Scientist: The target is a PF06114 domain protein from Selenomonadaceae: MDIREIVSTLVAKYNTRNPFEIAEYRNIEIIHNELKSVLGYYTKYHRVQSIILNSDLPEHLESFVCAHELGHAICHPDINVQWLCEGTFYSKGKFERQANIFAVELLLPDDLLRVYPECTVYQLARSAGVPEEFVELKSV

The starting nanobody, numbered sequentially along its chain, is: QLQLVESGGGLVQAGGSMRLSCAASGSISKYWWGWHRQAPGKQRELVAAIIYHLTKYDDSVKGRFTISRDNTKNTVYLQMNSLKVEDTAVYYCARGVLGYNAPTYWGQGTQVTVSS

How does it sit?

Colleague: All structures and outcomes here are computed, with no experiment behind them. In the binder's CDR1, K30 meets target N18 and S63, while Y31 hydrogen-bonds to target T16 and E21. CDR2 sets Y52 and L54 against a largely hydrophobic patch around target L112. CDR3 reaches target V11, A12, N15 to R17, and the region around D111.

Scientist: What does K30→L/K56→V do to the binder?

Colleague: Predicted affinity falls. K30 hydrogen-bonds to target S63, and K56 to the backbone of target V115. Neither new side chain can form such bonds, but the mutant has no reliable pose to show which loss matters.

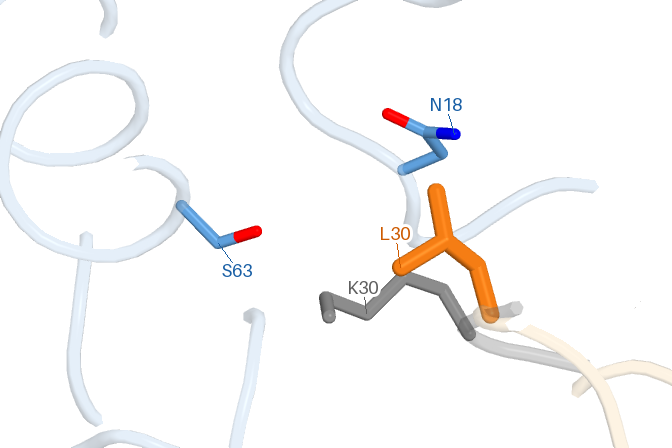
K30→L overlaid on the earlier pose, with the old side chain gray, the new one orange, and target N18 and S63 blue. Throughout, dashed lines are the polar contacts of just the one model drawn; a bond that most other predictions lack is treated as absent in the text.

Scientist: And L54→Y?

Colleague: It lowers predicted affinity. Leucine nestles among target L112, Y116, L124 and S127. The mutant's placement is uncertain, though tyrosine may be too bulky or polar for that spot.

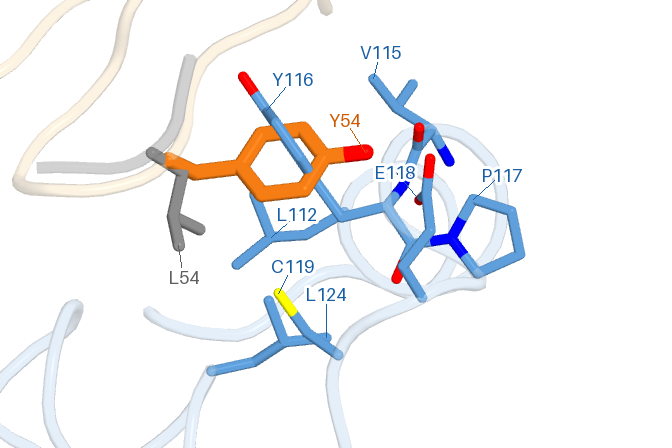
L54→Y overlaid on the earlier pose, near target L112, Y116 and L124.

Scientist: What about S29→H?

Colleague: Predicted affinity falls. Serine only grazes target N18, and the mutant cannot be placed confidently, so the contacts leave this unexplained.

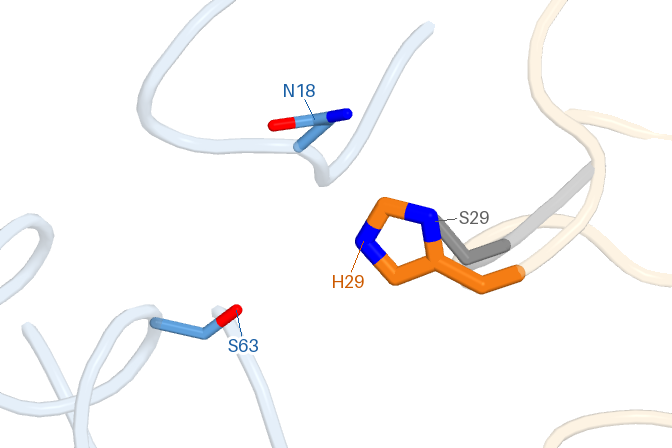
S29→H overlaid on the earlier pose, near target N18 and S63.

Scientist: How does Y52→R/L98→V fare?

Colleague: Predicted affinity drops, and no dependable pose emerges. Y52 lies against target L112, S127 and A128, and L98 against target P109 and L112. Adding charge to that surface could hurt, as could shortening the leucine.

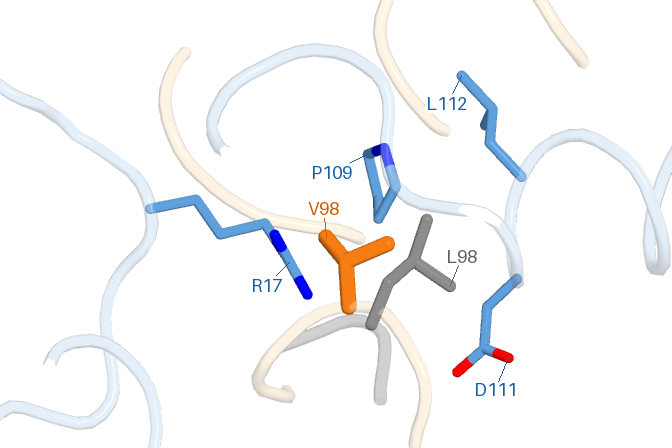
L98→V overlaid on the earlier pose, near target R17, P109, D111 and L112.

Scientist: And Y31→L/V97→D?

Colleague: Predicted affinity falls, with the pose unresolved. Leucine cannot reproduce tyrosine's hydrogen bonds to target T16 and E21, and aspartate puts a charge where valine rests on target N15, T16 and R17. Either might be responsible.

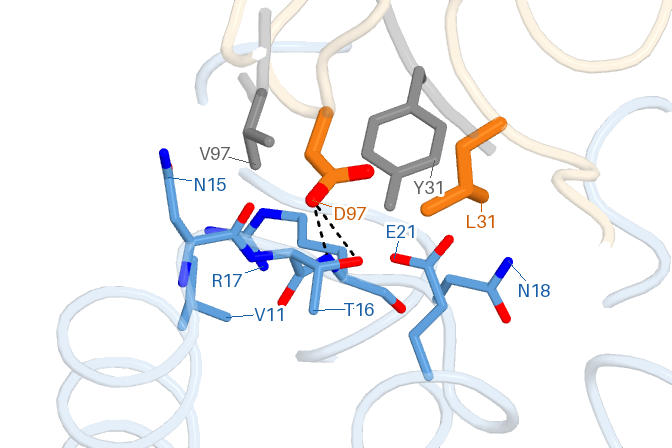
Y31→L/V97→D with target N15, T16, R17 and E21.

Scientist: What happens with Y52→F/T104→Y?

Colleague: Predicted affinity stays about level. F52 keeps target S127 and A128 but loses L112 and the hydrogen bond to the L107 backbone. Y104 gives up threonine's bond to target N15. Those bonds seem dispensable here, and the start remains the best design so far.

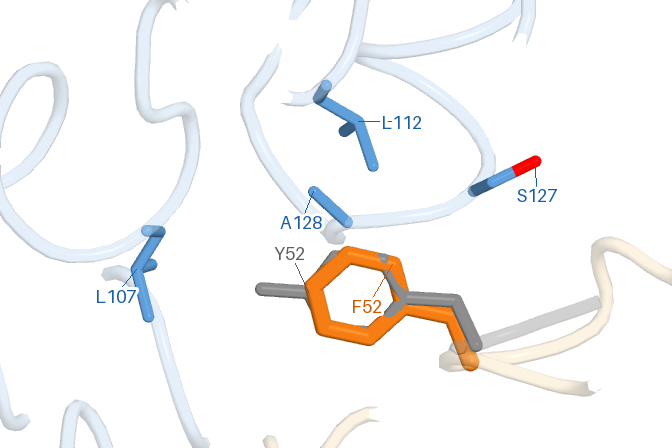
Y52→F with target L107, L112, S127 and A128.

Scientist: And Y100→D/T104→L?

Colleague: That pair lowers predicted affinity. Y100 rests on target V11 and A12 and bonds to their backbone, while T104 bonds to target N15. Losing both footholds may be costly, but there is no trustworthy pose to confirm it.

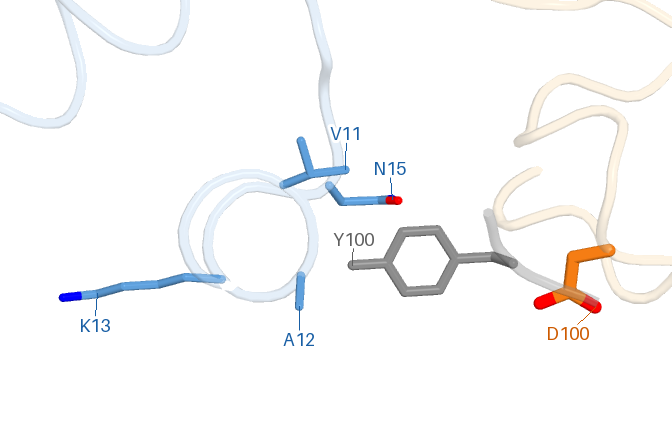
Y100→D overlaid on the earlier pose, near target V11, A12 and N15.

Scientist: What about K30→F?

Colleague: Predicted affinity rises sharply. Lysine's bond to target S63 goes, but the ring packs against target R17, N18, P19, S63 and L107. A broad nonpolar face probably fills this site better than a flexible, charged chain, even though binder K56 loses its bond to target V115. This becomes the best design so far.

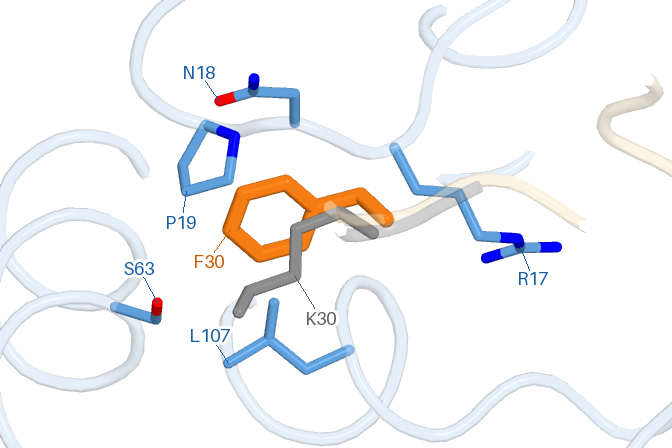
K30→F with target R17, N18, P19, S63 and L107.

Scientist: On that background, what does Y31→H/K56→Y do?

Colleague: Predicted affinity falls steeply, leaving no reliable pose. Y31 bonds to target T16 and E21, whereas K56 now only brushes target V115 and Y116. Histidine's shorter reach is a plausible cause, although a ring at binder position 56 could also interfere.

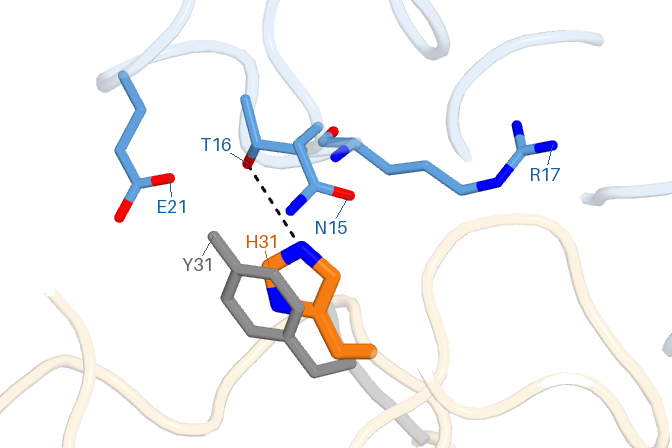
Y31→H with target N15, T16, R17 and E21.

Scientist: And H53→D/P103→K?

Colleague: Predicted affinity rises. Histidine bonds to target S127 through its backbone, while aspartate both hydrogen-bonds to and packs against that serine, whose hydroxyl suits a carboxylate. K103 only skims target N15, but binder V97 and L98 regain contacts with target R17, so replacing proline may let CDR3 settle. Neither edit can take sole credit, and both carry forward.

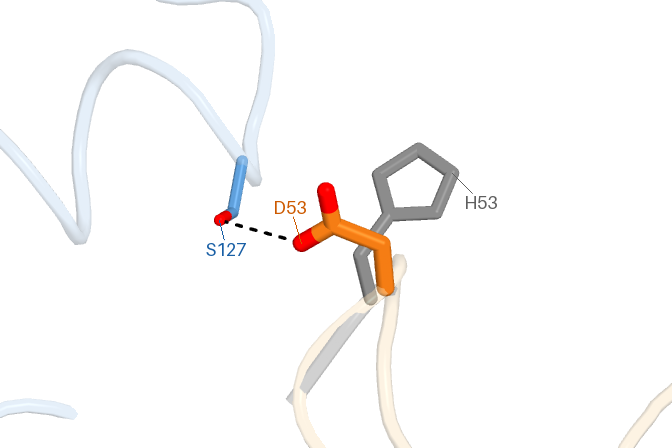
H53→D with target S127.

Scientist: How about V97→E/G99→Y?

Colleague: There is a large fall in predicted affinity. V97 lies along target N15 to R17, and the G99 backbone bonds to target D111. The mutant's pose is uncertain, but this close-fitting loop may have no room for glutamate's charge or tyrosine's bulk.

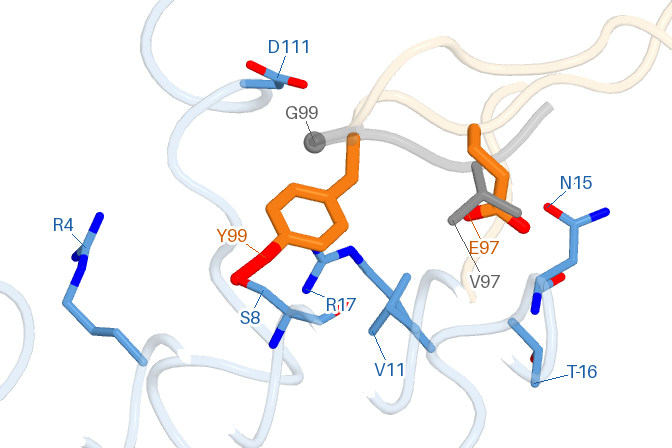
V97→E/G99→Y with target N15, T16, R17 and D111.

Scientist: And A49→V/L54→P?

Colleague: Predicted affinity falls sharply, with no convincing pose. A49 hardly reaches target Y116, whereas L54 packs into the hydrophobic patch and bonds to that tyrosine through its backbone. Proline is shorter, lacks an amide hydrogen and constrains the loop, making it the likelier cause.

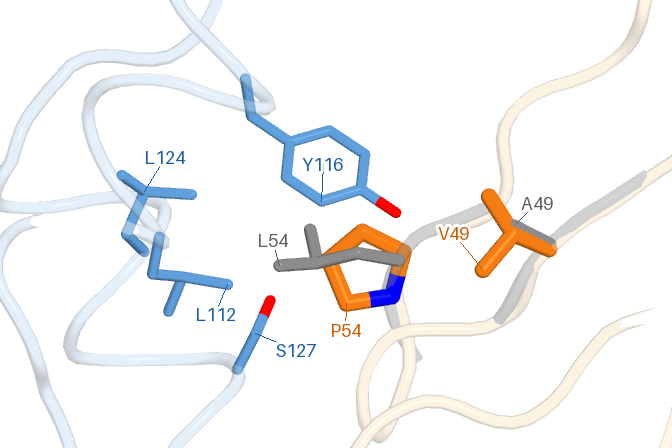
A49→V/L54→P overlaid on the earlier pose, near target L112, Y116, L124 and S127.

Scientist: What does W33→M/Y100→E do?

Colleague: It raises predicted affinity, so both edits join the best design so far. The contacts don't explain why. Neither residue at binder position 33 steadily touches the target, and E100 trades tyrosine's hold on target V11 and A12 for a glancing contact with target D111. It does caution against blaming the earlier Y100→D/T104→L result simply on a lost ring or an added acid.

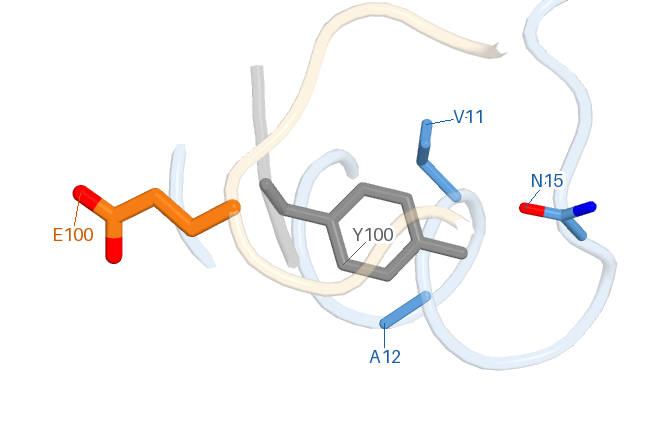
Y100→E with target V11, A12 and N15.

Scientist: And F30→G/K103→P?

Colleague: Predicted affinity falls. Glycine loses all the ring's packing around target P19 and L107. Proline drops the backbone bond that K103 now makes to target N15, and binder G99 lets go of target D111. Binder T104 gains a bond to target N15, apparently too little to compensate.

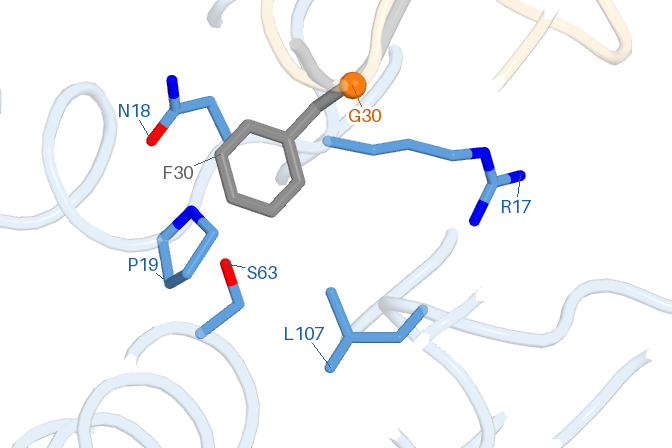
F30→G with target R17, N18, P19, S63 and L107.

Scientist: What about Y52→F alone?

Colleague: Predicted affinity is essentially unchanged. The ring still meets target S127 and A128, while losing L112 and the bond to the L107 backbone. The hydroxyl therefore seems to add little, but with no gain, Y52 stays.

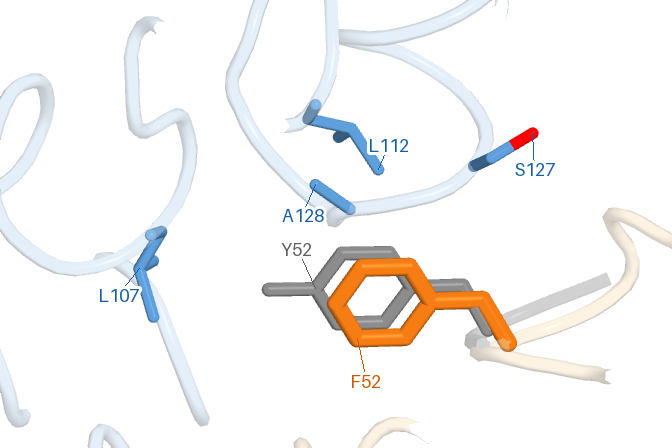
Y52→F with target L107, L112, S127 and A128.

Scientist: And F30→N/Y52→I?

Colleague: Predicted affinity falls a long way. The small, polar asparagine only grazes target R17, N18, S63 and L107. I52 keeps target S127 and A128, as F52 does, which points toward the loss of F30. Yet the mutant carrying G30 suffers less, so losing the second ring may contribute too.

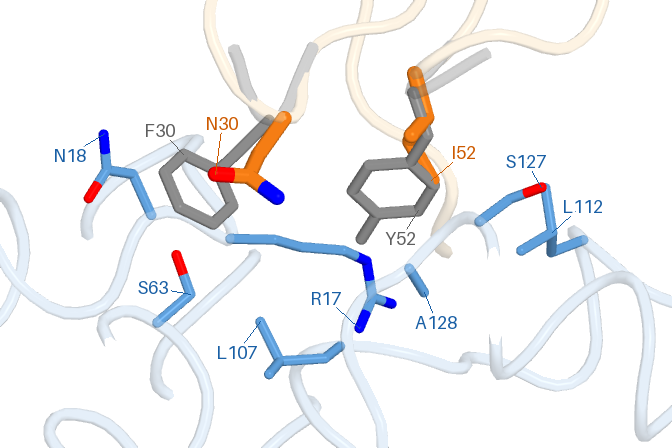
F30→N/Y52→I with target R17, N18, S63, L107, S127 and A128.

Scientist: Which design ranks highest overall?

Colleague: The one carrying K30→F/W33→M/H53→D/Y100→E/P103→K, with a confidently modelled interface and predicted affinity far above the start: QLQLVESGGGLVQAGGSMRLSCAASGSISFYWMGWHRQAPGKQRELVAAIIYDLTKYDDSVKGRFTISRDNTKNTVYLQMNSLKVEDTAVYYCARGVLGENAKTYWGQGTQVTVSS

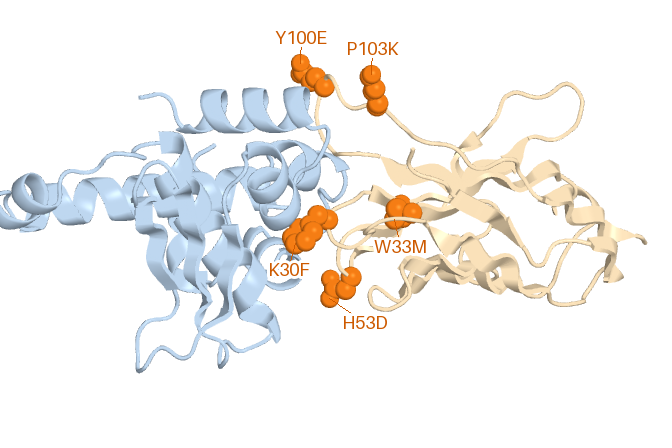
The final complex, with the target pale blue, the binder pale orange, and side chains that differ from the start as orange spheres.

Scientist: So what does this target want from a binder?

Colleague: Most clearly, the predictions favor phenylalanine at binder position 30, against target R17 to P19, S63 and L107. On the patch around target L112, they favor leucine at 54 and an aromatic ring at 52, with or without its hydroxyl. They also favor keeping Y31 for its bonds to target T16 and E21, and V97, L98 and G99 for close packing and backbone bonds, though those positions only change in pairs.

D53, facing target S127, is favored together with K103, as is M33 with E100, while K56 retains its bond to the target V115 backbone. The predictions argue against histidine at binder position 29 and tyrosine at 54. From paired edits, they also suggest avoiding glycine or asparagine at 30, arginine at 52, proline at 54, acids at 97 and bulk at 99.